Side-chain changes in a nanobody against an Alicyclobacillus cupredoxin domain

A surface made largely of β-strands poses a mixed chemical problem: backbone groups, aliphatic side chains and charges lie close together, and each needs a different partner. The site considered here is such a surface, on a cupredoxin domain-containing protein from Alicyclobacillus, and the binder is a nanobody. All structures and outcomes are computed, and none comes from an experiment.

Target sequence: MKRWTIRTLPAALTVGAAFAGVLWPAAPTQAQPQSRTVNVTITDSGFIPNQVLALVNAPITLNITNQGHQVHEFAIPYYRIYTADLQPGQKSTVSFSPWTAGQFDMISDPSGTNQPEFTGKFIVTDQK

Starting nanobody: EVQLVESGGGLVQAGGSLRLSCVASGIISDDSVLAWYRQPPGNERDWVATIIDGETLYADSVKGRFTVSRDNAKNTLYLQMNSLEPEDTATYYCWDQDSNIWGQGTLVTVSS

Backbone model:
């Protein structure tokens, strides 16, 4: 089991009405999984890295930069992750928690033709 | 800032073995995703093996021949390569996914 750094505290609820507010007890501060962050560069010939690893049910953030000279896209269709088309130099950030272990395609298909110009792999492991 | 330095590459005959090392300087958490990649001549950089919190993953082409391991006390990632084949010829890179840092690479040449 991975350890994560907690960055947030629950907010206290203030109640000033005649209705008894529900105050949940202050939960003990728990280790909150820190989102893993991966920088993905899109070139005119592919992704660098061309494989990104994640853990099932652990949050991941992808910082995507198009450093090519052509328009590109970043997508992981299985997880319904799609950026807008990225002009040269444009960036995008996506964050999610993958729920299924396996190997999935990450693609660039800026025309939406279902014929990606290149492919990488998004690998989700269940920690075995 | 994290820096990664690979070593242990060289010329080896087919069937032979090599052990690569990747020494990290700077702060790398114990649960970092550390990986070996390789770039064969004329090809793109391709994934070889990953270790995350003691769990190991391998590309199909190296399963059973390569073993990745980590010594957290020495901040060092290892790749033990056995039963080497000419198609294993490549520059091998260490990558820390969490810091997004690559090493400079170490060349492995496997002769027949």
């Amino acid at each position: 089991m991975k350890r994560w750094t907690i960055r947030t505290l629950p907010a206290a609820l203030t109640v000033g009405a005649a209705f008894a507010g529900v105050l949940w007890p202050a939960a003990p501060t728990q280790a909150q999984p820190q989102s893993r962050t991966v920088n993905v560069t899109i070139t005119d010939s592919g992704f660098i890295p061309n494989q990104v690893l994640a853990l099932v049910n652990a949050p991941i953030t992808l910082n995507i930069t198009n450093q090519g000279h052509q328009v590109h896209e970043f997508a992981i269709p299985y997880y319904r992750i799609y950026t807008a088309d990225l002009q040269p130099g444009q960036k995008s950030t996506v964050s999610f928690s993958p729920w299924t272990a396996g190997q999935f395609d990450m693609i660039s298909d800026p025309s939406g033709t279902n014929q990606p110009e290149f492919t990488g792999k998004f690998i989700v492991t269940d920690q075995k | 800032e994290v820096q990664l330095v690979e070593s242990g590459g060289g010329l080896v005959q087919a069937g032979g073995s090599l052990r690569l090392s990747c020494v990290a300087s700077g702060i790398i958490s114990d649960d970092s995703v550390l990986a070996w990649y390789r770039q064969p001549p004329g090809n793109e950089r391709d994934w070889v093996a990953t270790i995350i919190d003691g769990e190991t993953l391998y590309a199909d082409s190296v399963k059973g021949r390569f073993t990745v391991s980590r010594d957290n006390a020495k901040n060092t990632l290892y790749l033990q390569m056995n039963s080497l084949e000419p198609e294993d010829t490549a520059t091998y890179y260490c990558w820390d996914q969490d810091s997004n840092i690559w090493g400079q690479g170490t060349l492995v040449t496997v002769s027949s």

Numbering is sequential along each chain and follows no antibody scheme. Each variant is built from, and compared with, the incumbent, the best design so far.

T50L changes a CDR2 threonine that only grazes target L53. The variant's predicted grip on the target is far looser than before. It has no reliable pose, so its contacts are unknown, but leucine may be too bulky here, or the hydroxyl may be missed.

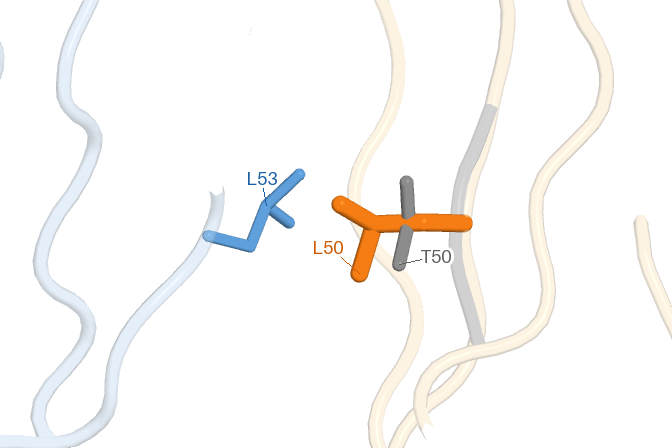
T50L overlaid on the incumbent's pose beside target L53, with the old side chain gray, the new one orange and the target blue. Dashes in these pictures mark polar contacts in a single prediction; the discussion ignores those that don't recur across predictions.

N100K replaces a CDR3 asparagine that lies against target V38 and N39 and hydrogen-bonds to the N39 backbone. Relative to the incumbent, it greatly weakens the predicted association. No dependable pose emerges. An amide both donates and accepts hydrogen bonds, whereas lysine only donates, which may suit this strand poorly.

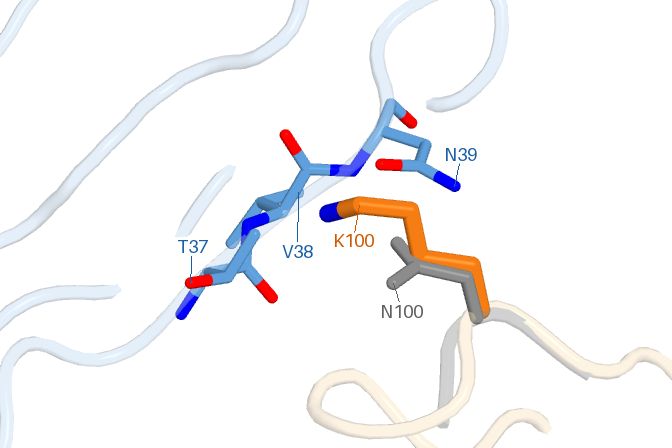
N100K overlaid on the incumbent's pose, with target T37, V38 and N39.

T50K puts a long, cationic side chain where threonine brushes target L53. The variant is predicted to be much the weaker binder. Its placement is uncertain, and as with leucine, added size or the missing hydroxyl could be responsible.

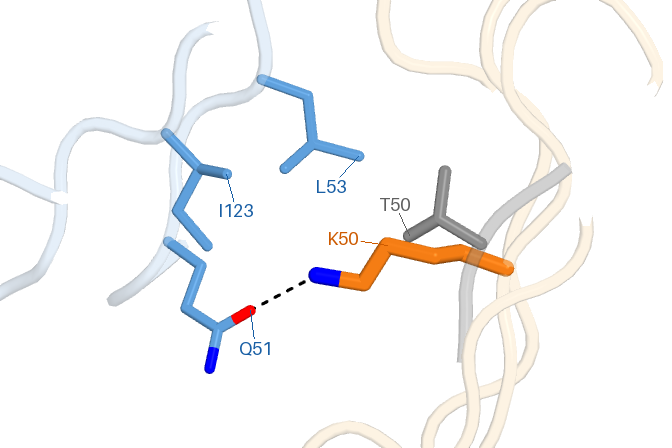
T50K with target Q51, L53 and I123.

T50H sets a polar ring at the same marginal contact with target L53. The predicted outcome is a loss of affinity. The pose is again unresolved, which suggests that hydrogen-bonding capacity alone does not replace threonine.

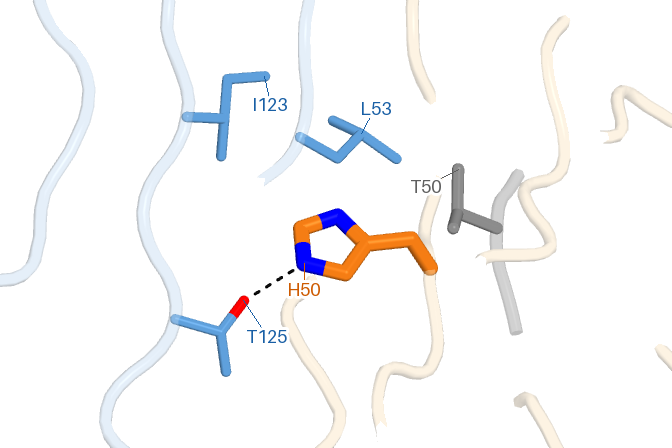
T50H with target L53, I123 and T125.

W95E exchanges a CDR3 tryptophan resting on target V38 and P49 for an acid. The modelled grip is far looser than before. The complex cannot be modelled with confidence. The change probably removes a broad nonpolar cover and leaves a charge facing hydrocarbon.

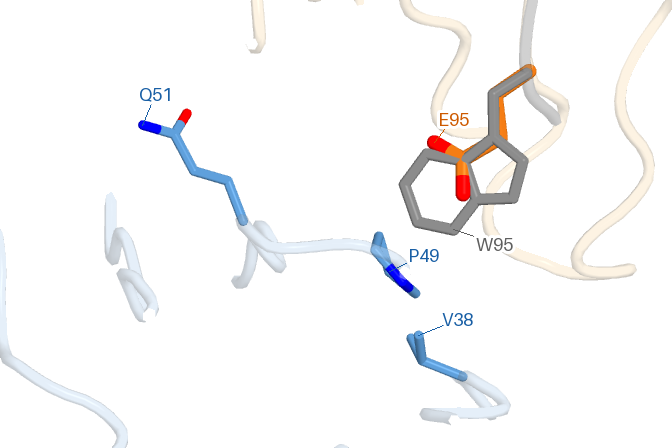
W95E overlaid on the incumbent's pose, with target V38, P49 and Q51.

T50R introduces arginine for the threonine at the edge of target L53. It weakens the computed association. No trustworthy pose results, and excess bulk remains a plausible cause.

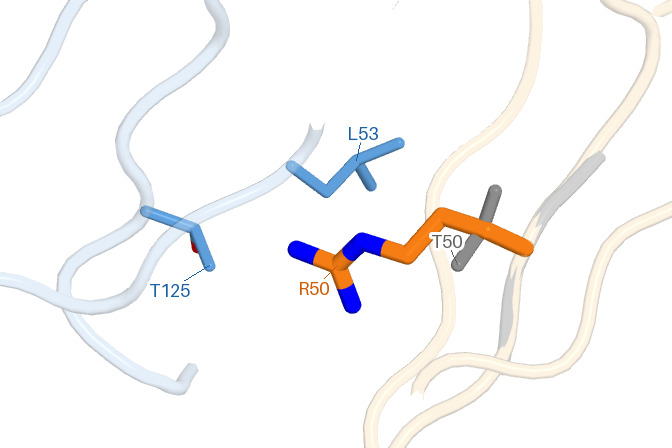
T50R overlaid on the incumbent's pose, with target L53 and T125.

D98G removes the CDR3 carboxylate that forms a salt bridge with target R36. The variant is expected to be a far weaker binder. Its pose is undetermined. Glycine cannot pair with arginine and may also loosen the loop, and this variant does not separate the two effects.

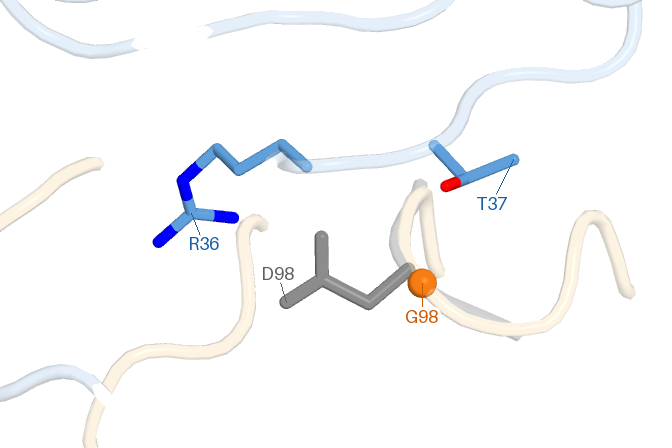
D98G overlaid on the incumbent's pose, with target R36 and T37.

N100R substitutes a guanidinium group for the amide that bonds to the backbone of target N39. The prediction is a loss of affinity. No firm pose is available, but arginine, like lysine, is charged and cannot accept a hydrogen bond through its side chain.

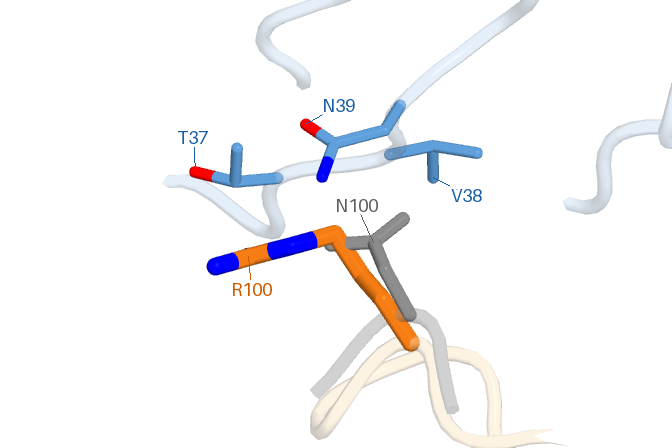
N100R with target T37, V38 and N39.

N100V places a small hydrophobe where asparagine meets target V38 and N39. Its predicted grip is looser than before. Without a settled pose the cause is an inference, but packing alone seems unable to replace the amide's hydrogen bonding.

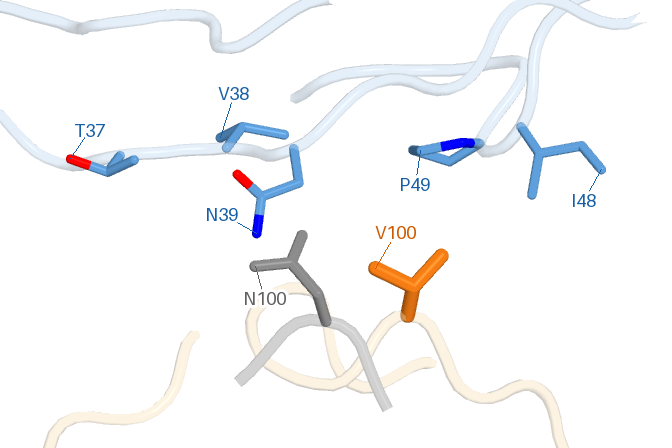
N100V with target T37, V38, N39, I48 and P49.

T50I keeps the β-branching of the threonine that skims target L53 but makes the side chain larger and nonpolar. It weakens the modelled association, and the pose is unreliable. Every replacement here is larger than threonine and lacks its hydroxyl, so either property may matter. The starting design remains the incumbent.

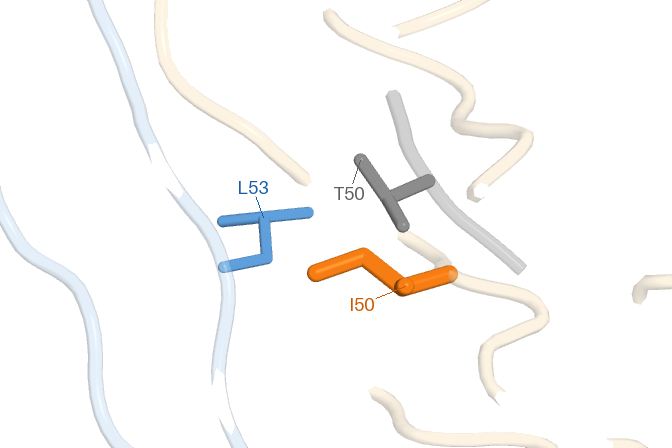
T50I with target L53.

N100Q lengthens by one methylene the amide side chain that contacts target V38 and N39. The variant is predicted to be the stronger binder and becomes the incumbent. Q100 keeps the packing and the bond to the N39 backbone, and adds hydrogen bonds to the target T37 backbone and the N39 side chain, while binder W95 loses contact with V38. A neutral amide with longer reach apparently satisfies more of this strand than asparagine, the cations or valine can.

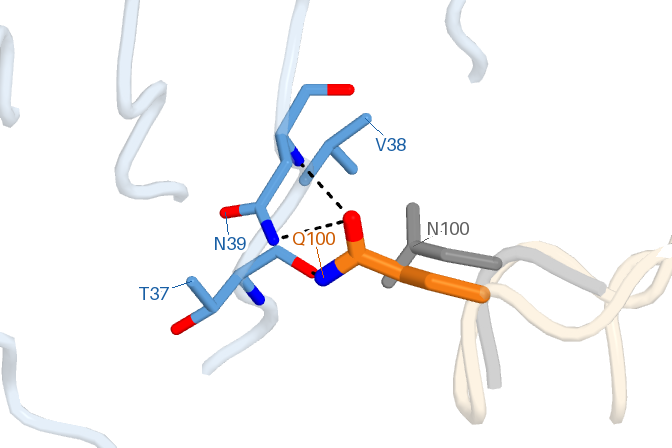
N100Q with target T37, V38 and N39.

I52L moves the branch point of a CDR2 side chain that sits against target L53. The predicted outcome is a gain of affinity, and the change is carried forward with N100Q. L52 still touches L53. Elsewhere, binder W47 gains contact with target K121, binder E55 hydrogen-bonds to target T125, and binder W95 regains target V38. The benefit may therefore come from a small reseating of the interface.

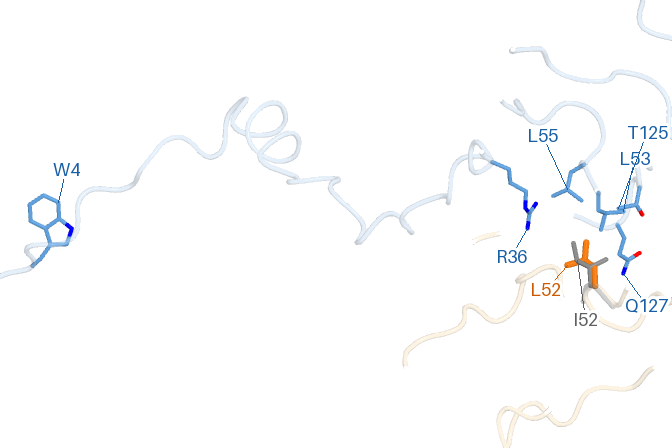
I52L with target W4, R36, L53, L55, T125 and Q127.

D98E extends the acid that pairs with target R36. The computed grip is looser than before, and the incumbent stands. E98 only brushes R36, and a new contact between binder E55 and target Q127 does not compensate. Since the charge is retained, the salt bridge appears to depend on aspartate's shorter reach.

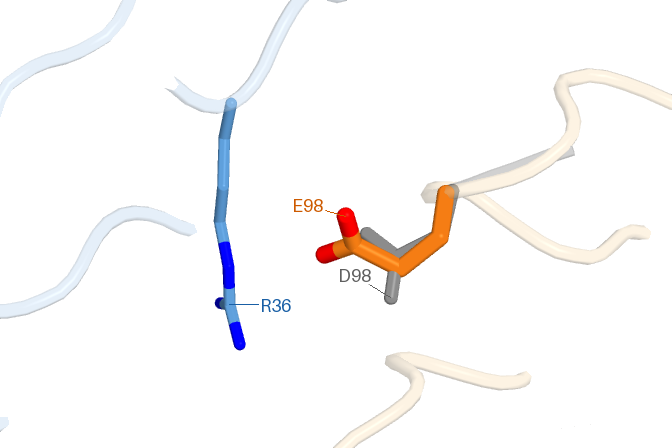
D98E with target R36.

L57H swaps a CDR2 leucine lying on target I123 for histidine. It greatly strengthens the predicted association and joins N100Q and I52L in the incumbent. H57 also lies on I123, while binder W47, L52 and W95 lose their contacts with target K121, L53 and V38, respectively. A flat, partly polar ring may suit this spot, but the contacts do not explain so large a gain.

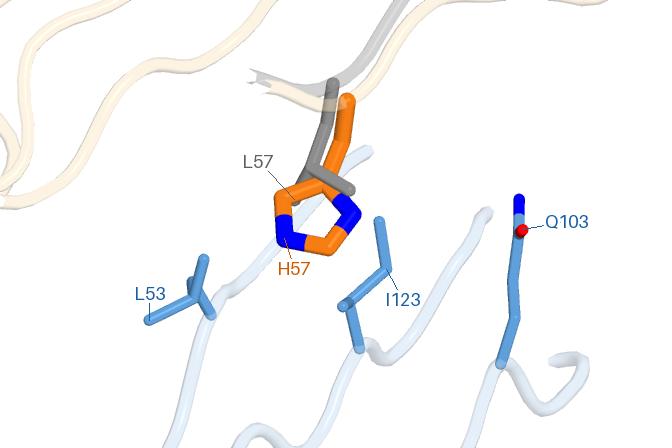
L57H with target L53, Q103 and I123.

T56A trims a CDR2 threonine that has no persistent contact with the target. The variant is predicted to be neither appreciably stronger nor weaker, and is not kept. Alanine makes no lasting contact either, consistent with a side chain outside the interface.

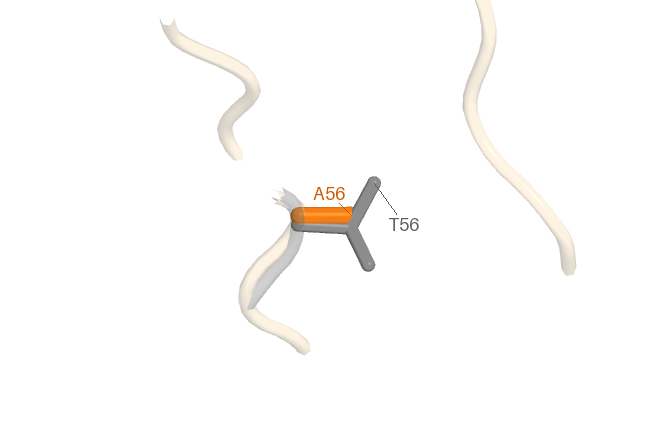
T56A, with no target residue close enough to be drawn.

E55D shortens the CDR2 acid that hydrogen-bonds to target T125. Predicted affinity is essentially unchanged, and the incumbent stays. D55 keeps that bond and touches target Q127, while binder T50 and L52 gain contact with target L53, and L52 also with target L55. Either acid evidently reaches T125, and the added contacts bring no clear benefit.

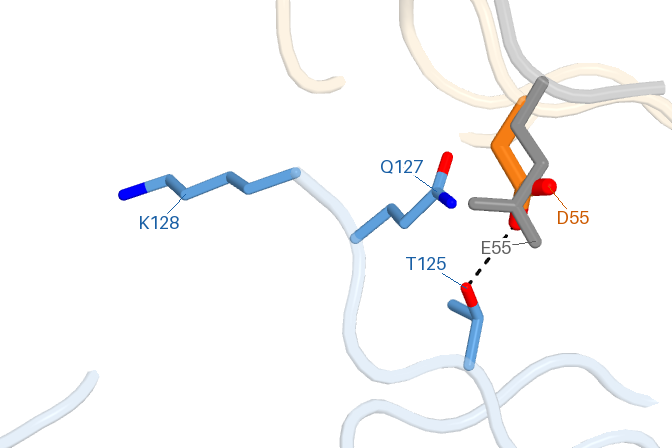
E55D with target T125, Q127 and K128.

The best design overall carries I52L, L57H and N100Q. It is predicted to bind far more strongly than the starting nanobody, and its interface is modelled with confidence.

Final nanobody: EVQLVESGGGLVQAGGSLRLSCVASGIISDDSVLAWYRQPPGNERDWVATILDGETHYADSVKGRFTVSRDNAKNTLYLQMNSLEPEDTATYYCWDQDSQIWGQGTLVTVSS

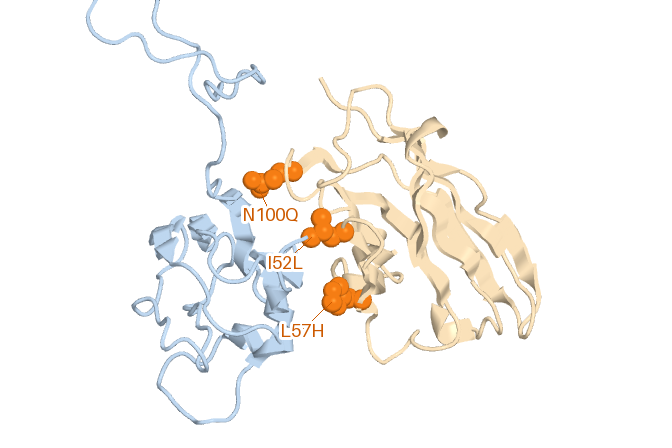
The whole final complex, with the target pale blue, the binder pale orange and the side chains that differ from the start as orange spheres.

For CDR3, the predictions favor three distinct chemistries: tryptophan at 95 over target P49, aspartate at 98 paired with target R36, and glutamine at 100 hydrogen-bonded to target T37 and N39. They disfavor an acid at 95, glycine or the longer glutamate at 98, and a cation or valine at 100.

In CDR2 they favor histidine at 57 against target I123, leucine over isoleucine at 52, and threonine at 50, which hydrogen-bonds to target Q51 in the final model. Larger side chains at 50 are best avoided, whether polar or not. Position 55 accepts either acid opposite target T125, and 56 tolerates alanine.

The remaining modelled contacts are untested by substitution. Binder Y37, D46 and W47 engage the target stretch from P49 to Q51, with W47 also reaching target I123, and binder E44 lies against target T43 and S45. Binder V33 and Q97 meet target L53, Q97 also touches target V38, and the backbone of binder D31 bonds to target R36. Overall, the predictions favor retaining aromatic cover on the nonpolar patch and matching polar side chains closely in length to their partners.